User: What surface does this nanobody cover on its target, a Thermococcus RelE/ParE family toxin from a type II toxin-antitoxin system?

Target: MSYELILSGKSEKALKKAPPEDRKRIVSALFKLKENPWAMQYKKLRGYPFYRVRVGDWRIIYTVDDEARIVYVVRLGKREGVYDSL

Starting nanobody: EVQLVESGGGLVQPGGSLTLSCAASGFTSDYYSDAWYRQAPGKKRELVAGIYNDDSAQYMDSVKGRFTISRDNAKNSVYLQMNSLRAEDTAVYYCARYELNLDRGGVYTHWGQGTLVTVSS

In silico complex, binder last:
Amino acid sequence: MSYELILSGKSEKALKKAPPEDRKRIVSALFKLKENPWAMQYKKLRGYPFYRVRVGDWRIIYTVDDEARIVYVVRLGKREGVYDSL
Amino acid sequence: EVQLVESGGGLVQPGGSLTLSCAASGFTSDYYSDAWYRQAPGKKRELVAGIYNDDSAQYMDSVKGRFTISRDNAKNSVYLQMNSLRAEDTAVYYCARYELNLDRGGVYTHWGQGTLVTVSS
Repeated sequence: MSYELILSGKSEKALKKAPPEDRKRIVSALFKLKENPWAMQYKKLRGYPFYRVRVGDWRIIYTVDDEARIVYVVRLGKREGVYDSL
Repeated sequence: EVQLVESGGGLVQPGGSLTLSCAASGFTSDYYSDAWYRQAPGKKRELVAGIYNDDSAQYMDSVKGRFTISRDNAKNSVYLQMNSLRAEDTAVYYCARYELNLDRGGVYTHWGQGTLVTVSS
């Protein structure tokens, strides 16, 4: 059973700037999150209401509303910088 | 205008095979994943198989080992090979495309009109 997947403005901007090969891998992970965010190798971020999956050097930071069946992608970016301004 | 057109549905006996095709046209994004869904009368539409942007595939449990999803990027087409068909596989089969469109700012789901598969003795 799939979810509605919504990208934040910052996430869309990051995708537009990503190198084409990285973008391809990130997009595949986004569609997998849409299908089942709980089947991914996610981690809950300590001190935040967010989850994280890894895609090479990139991280996707998101929330899941299981009742509404929404995955909201809050940020995506490389390792250290993705957590700035959370 | 984007379009998904399914073909290949029909009447087949149990144990038989069919190949479904979905031709995509008008899409400008290189960032998409494709799937086959099905809907039997009185039931919810359910995912049958998906093929992701990185060519990895996913199947519902009841079709694993019997159905194969594949893609031909040069023809902008996706296929579902259905073998060992059973009566419970009877449904309208829909092609779906999940598209990331950065110019429009989002992820969009596009649906074909469907093709009927009937498995009956």

Expert: It covers a largely helical face, where the target's nonpolar Val27 and Phe31 lie among Lys16, Arg23, Ser28, Lys32, Lys34 and Glu35. Numbering is sequential along each chain, not by an antibody scheme. All structures and binding effects here are computed, not measured.

User: What does aspartate in place of Gly105 in CDR3 do?

Expert: Predicted binding is weaker, so the starting design remains the incumbent, the best so far. Gly105 only grazes the target's Glu12, and the mutant has no reliable pose. Repulsion between the acids, or lost backbone freedom, may be responsible.

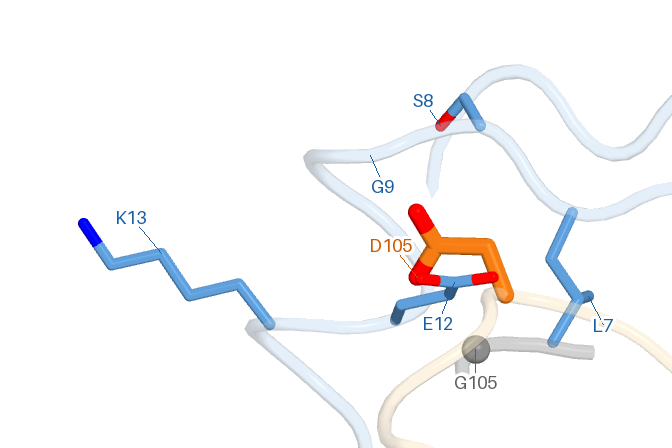
Aspartate in place of Gly105, overlaid on the earlier pose near Leu7 and Glu12, with old in gray, new in orange and target residues in blue. The close-ups each come from a single predicted structure, whose polar contacts are dashed; the text counts only contacts that most of the models share.

User: And histidine in place of Gln58 in CDR2?

Expert: This is predicted to be tolerated, with no clear gain, and the incumbent stays. Glutamine has no steady contact, and histidine merely brushes the target's Glu35, although the binder's Tyr52 gains a hydrogen bond to that glutamate.

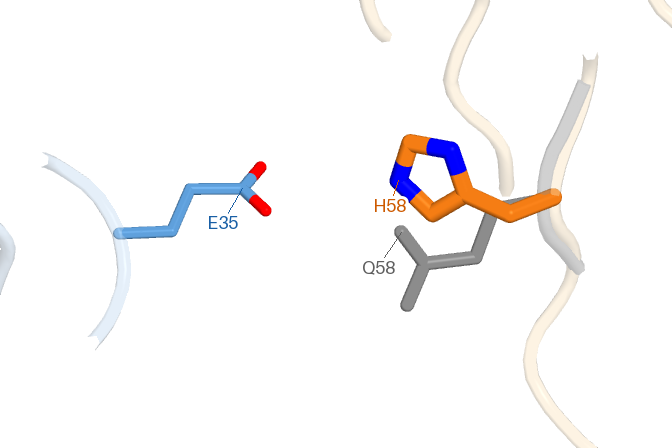
Histidine in place of Gln58 near target Glu35, with the old binder overlaid on the new pose.

User: What about serine in place of Tyr52 in CDR2?

Expert: Predicted affinity decreases. Tyrosine rests against the target's Phe31, Lys32 and Glu35, a span serine is probably too small to cover. The mutant cannot be placed with confidence.

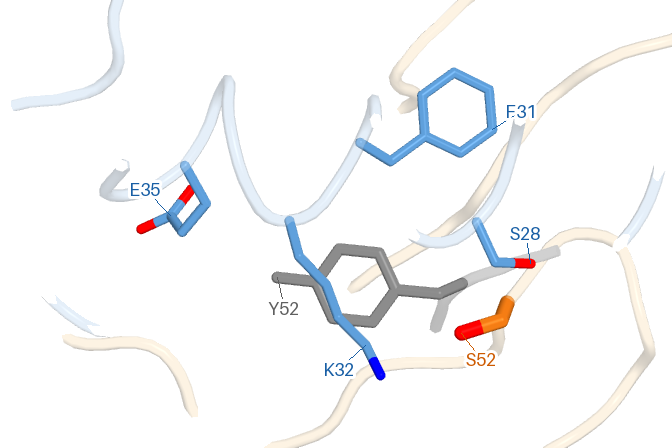
Serine in place of Tyr52, with target Phe31, Lys32 and Glu35.

User: Arginine in place of Tyr31 in CDR1, with alanine in place of Asp54 in CDR2?

Expert: The predicted effect is negative. Tyr31 lies against the target's Val27 and hydrogen-bonds to Arg23, while Asp54 has a backbone hydrogen bond with target Ser28. Arginine might repel Arg23, but the new pose is uncertain and neither change can be blamed alone.

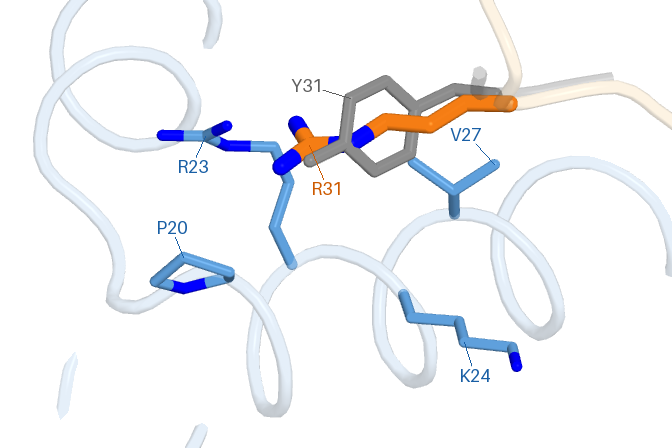
Arginine in place of Tyr31, overlaid on the earlier pose near target Arg23 and Val27.

User: How does glutamine in place of Leu102 in CDR3 fare?

Expert: It is predicted to impair binding. Leucine leans on the target's Lys16 and makes a backbone hydrogen bond with it. No dependable pose emerges for glutamine, whose amide may suit the lysine's hydrocarbon stem less well.

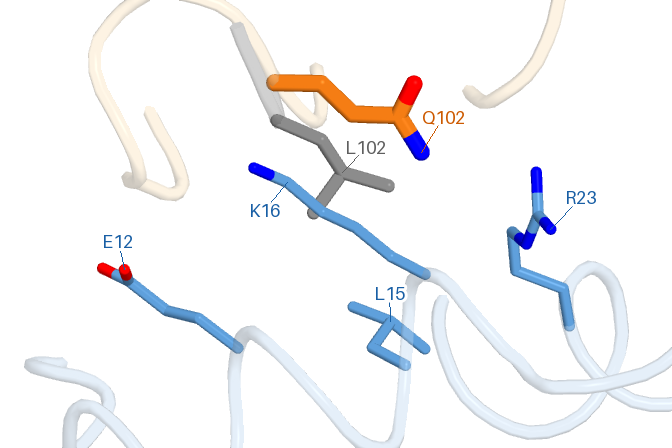
Glutamine in place of Leu102, with target Leu15 and Lys16.

User: And alanine in place of Ser33 in CDR1?

Expert: Predicted binding is much stronger, and this mutant becomes the incumbent. Both side chains touch the target's Phe31, so removing a hydroxyl plausibly gives that ring a better nonpolar partner. The binder's Tyr52 also gains a hydrogen bond to target Glu35, and its Gln58 settles against target Lys32.

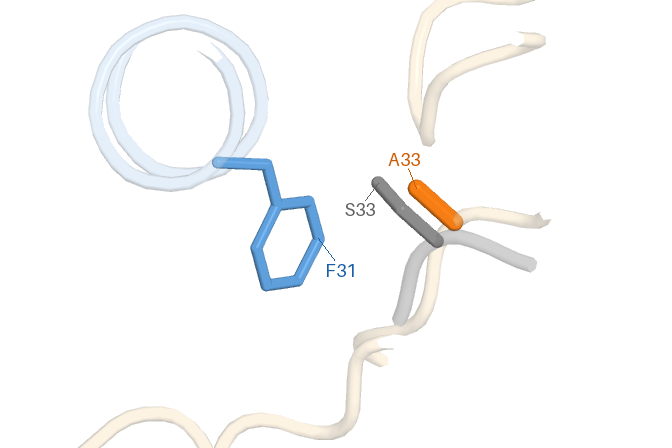
Alanine in place of Ser33, beside target Phe31.

User: With Ala33 kept, what about arginine in place of Leu100 in CDR3?

Expert: That is predicted to be severely damaging. In the incumbent, leucine sits on the target's Val27 and Phe31. The mutant's placement is unreliable, but burying a charge on this nonpolar patch is a likely cost.

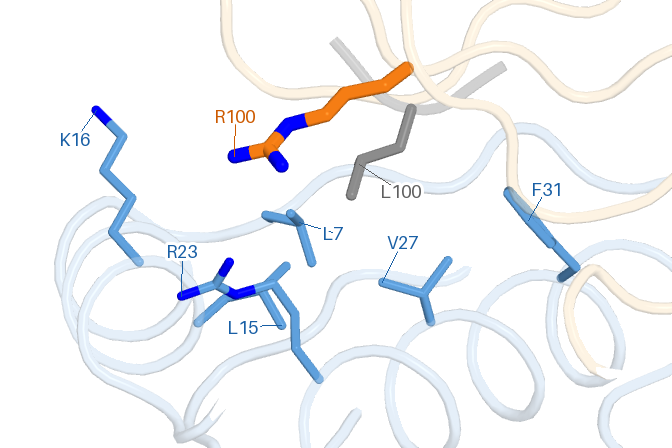
Arginine in place of Leu100, overlaid on the earlier pose near target Val27 and Phe31.

User: Threonine in place of Asp54, plus asparagine in place of Gly105?

Expert: Predicted affinity decreases sharply. The incumbent's Asp54 hydrogen-bonds to target Ser28, and its Gly105 now pairs backbone to backbone with Leu7 on a target strand. Either interaction could suffer, and the mutant offers no trustworthy pose to tell which.

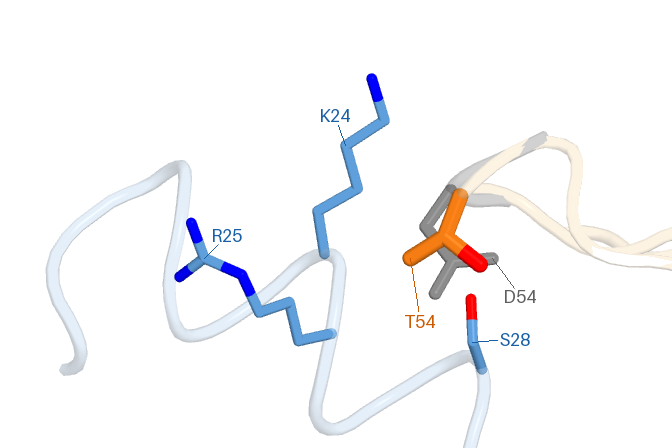
Threonine in place of Asp54, with target Lys24, Arg25 and Ser28.

User: What about tyrosine in place of Asp54, alone?

Expert: Predicted binding is weaker. Tyrosine gives up aspartate's bonds to target Ser28 and finds no lasting contact. The binder's Tyr52 and Asn53 also lose their hold on Ser28, suggesting that the bulky ring unsettles CDR2.

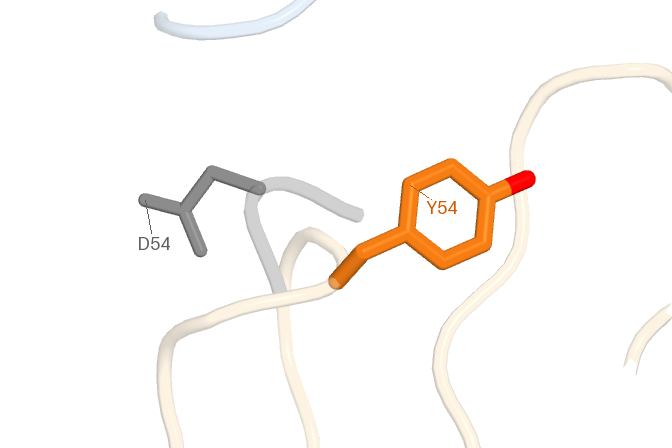
Tyrosine in place of Asp54, with the old binder overlaid on the new pose and no target residue near enough to draw.

User: And aspartate in place of Thr109 in CDR3?

Expert: The change is predicted to be advantageous, and it joins Ala33 in the incumbent. A hydrogen bond to the target's Lys34 becomes a salt bridge, so charge pairing probably helps. The binder's Leu102 and Gly106 gain backbone hydrogen bonds to target Lys16 and Glu12 respectively, while its Tyr98 loses a hydrogen bond to target Glu35 and its Val107 leaves target Phe31.

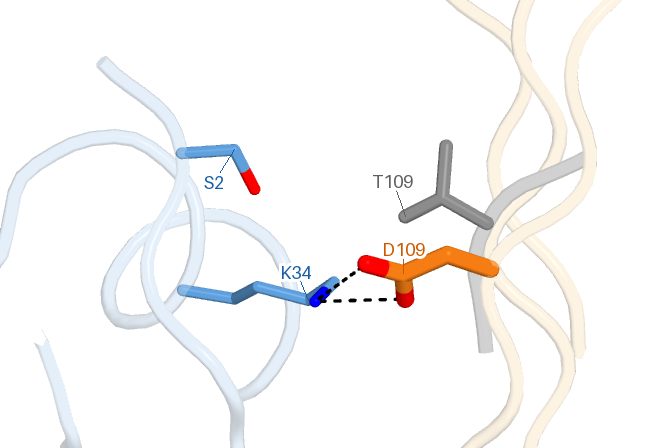
Aspartate in place of Thr109, with target Ser2 and Lys34.

User: What does glycine in place of Ser56 in CDR2 do?

Expert: Its predicted effect is negative. Serine hydrogen-bonds to the target's Lys32, whereas glycine, lacking the hydroxyl, makes no steady contact. The binder's Asp54 also loses a hydrogen bond to target Ser28, so the loop may loosen.

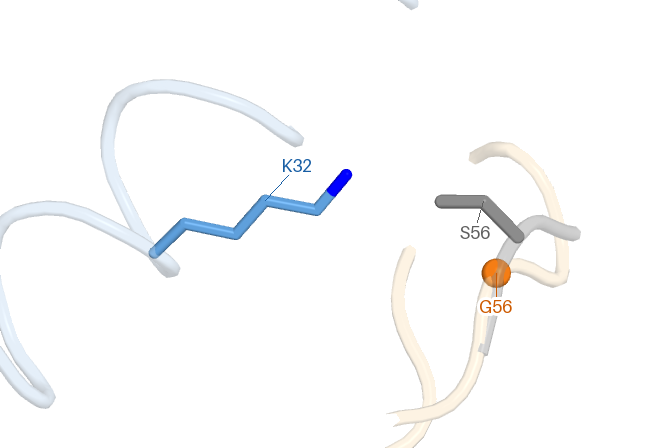
Glycine in place of Ser56, near target Lys32.

User: Leucine in place of Tyr98 in CDR3?

Expert: Predicted binding is far weaker. Tyrosine reaches the target's Phe31, Lys34 and Glu35, but leucine misses Glu35. The binder's Tyr52 loses that glutamate too, and a new hydrogen bond to it from binder Tyr37 apparently cannot compensate. A flat ring may fill this space better.

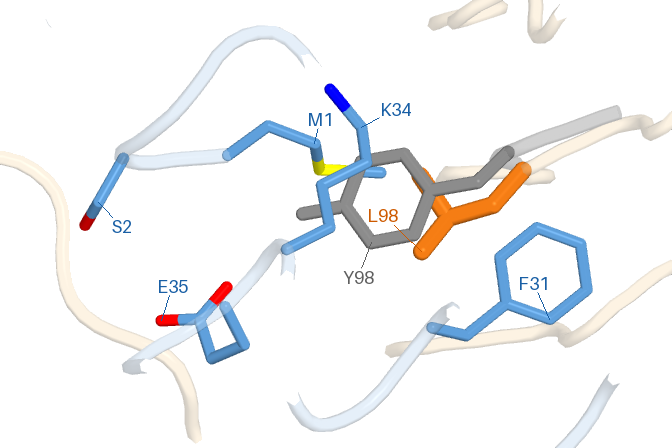
Leucine in place of Tyr98, with target Phe31, Lys34 and Glu35.

User: How about methionine in place of Ser56, with threonine in place of Tyr98?

Expert: Together they are predicted to impair binding. Methionine loses serine's hydrogen bond to target Lys32, and threonine keeps target Phe31 and Lys34 but not Glu35. The binder's Tyr52 also parts from target Ser28 and Glu35. Both changes could contribute.

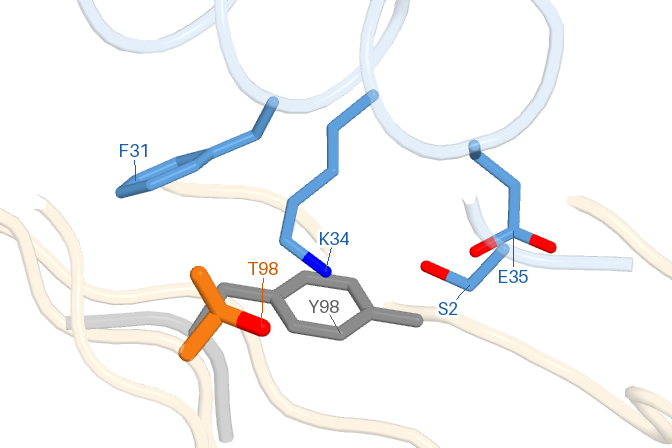
Threonine in place of Tyr98, with target Phe31, Lys34 and Glu35.

User: And aspartate in place of Tyr31?

Expert: Predicted affinity decreases. Aspartate forms a salt bridge with the target's Arg23 and still touches Val27, but tyrosine's packing along the arginine is gone, and may be worth more. CDR3 also trades contacts with target Glu12, Leu15 and Lys16 for others with Leu5, Leu7 and Phe31, which clouds the explanation.

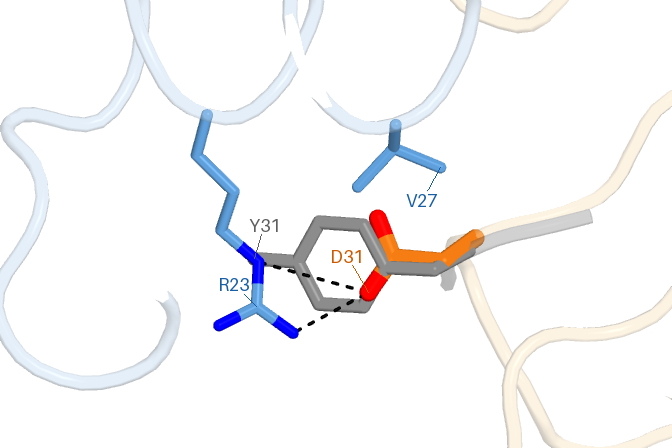
Aspartate in place of Tyr31, with target Arg23 and Val27.

User: Threonine in place of Tyr52?

Expert: The predicted effect is strongly negative. Tyrosine now spans the target's Ser28, Phe31, Lys32 and Glu35, whereas threonine only skims Ser28. The binder's Asn53 and Asp54 lose hydrogen bonds to Ser28, though its Tyr37 and Tyr98 gain bonds to Glu35. As with serine, a small side chain seems unable to replace the ring.

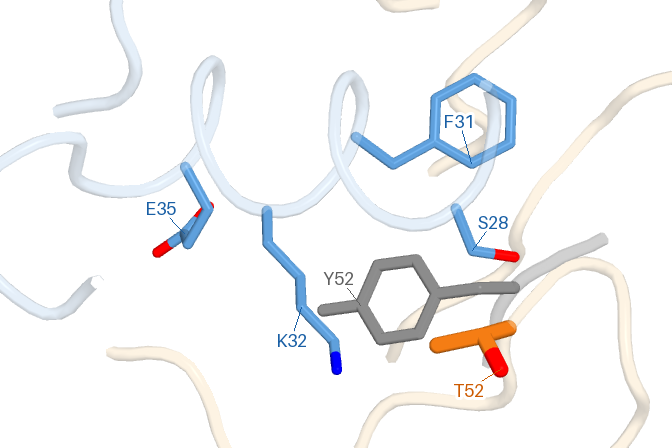
Threonine in place of Tyr52, with target Ser28, Phe31, Lys32 and Glu35.

User: What about isoleucine in place of both Ala33 and Tyr98?

Expert: This mutant is predicted to be highly damaging. Both original residues touch the target's Phe31, and no convincing pose remains. Crowding at position 33, loss of the ring at 98, or both could explain it.

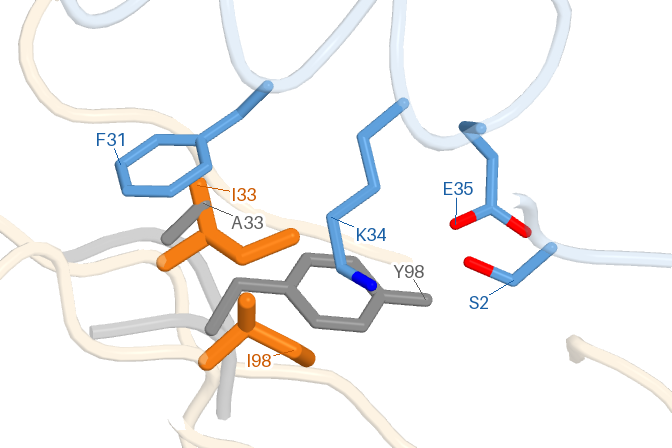
Isoleucine in place of Tyr98 and Ala33, with target Phe31, Lys34 and Glu35.

User: And leucine in place of Asn53 in CDR2, with phenylalanine in place of Tyr98?

Expert: Predicted affinity increases, and both changes enter the incumbent. Leucine keeps the backbone hydrogen bond to the target's Ser28 and adds packing against Lys24 and Val27. Phenylalanine preserves tyrosine's contacts with target Phe31, Lys34 and Glu35. The extra nonpolar contact may help, but neither change is tried alone.

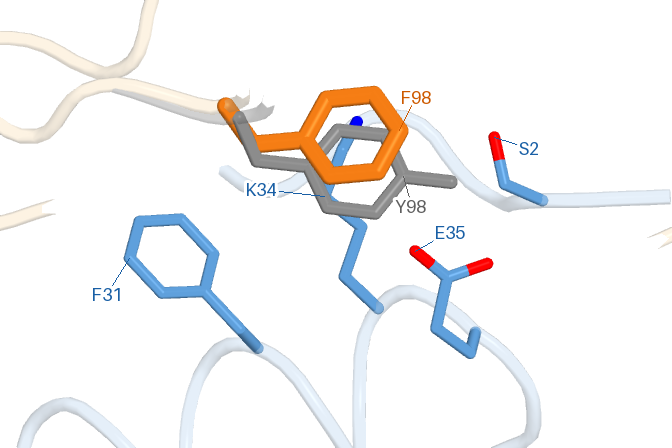
Phenylalanine in place of Tyr98, with target Phe31, Lys34 and Glu35.

User: Which design is best overall, and what does this target want?

Expert: The best carries Ala33, Leu53, Phe98 and Asp109, with a confidently modelled interface and much stronger predicted binding than the start.

Final nanobody: EVQLVESGGGLVQPGGSLTLSCAASGFTSDYYADAWYRQAPGKKRELVAGIYLDDSAQYMDSVKGRFTISRDNAKNSVYLQMNSLRAEDTAVYYCARFELNLDRGGVYDHWGQGTLVTVSS

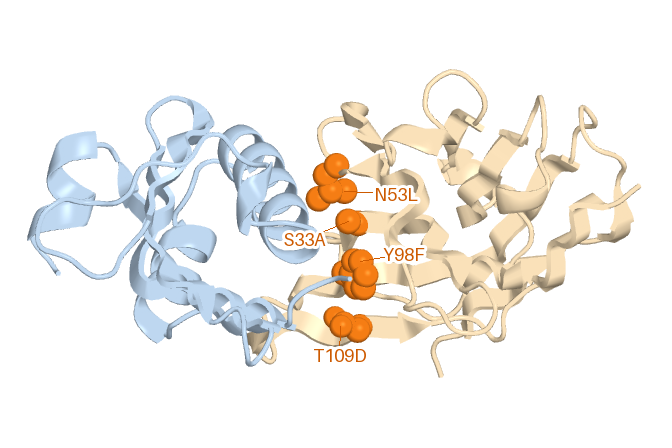
The whole final complex, with the target pale blue, the binder pale orange and side chains that differ from the start as orange spheres.

The predictions favor a largely nonpolar cluster around the target's Phe31, built from a small alanine at binder position 33, aromatic rings at 52 and 98, and leucine at 100. Beside it, they favor Tyr31 against target Arg23 and Val27, Leu102 against target Leu15 and Lys16, and, at least alongside Phe98, Leu53 against target Lys24 and Val27.

At the polar rim, they favor short partners: Asp54 for target Ser28 and, in the final model, a salt bridge to Lys32; Ser56 for that same lysine; and Asp109 for target Lys34. Glycine is the safest choice seen at binder position 105.

They disfavor removing the binder's rings at 31, 52 or 98, putting arginine at 100 or glutamine at 102, and placing a bulky ring at 54. An added salt bridge does not guarantee stronger predicted binding, particularly when it costs aromatic packing.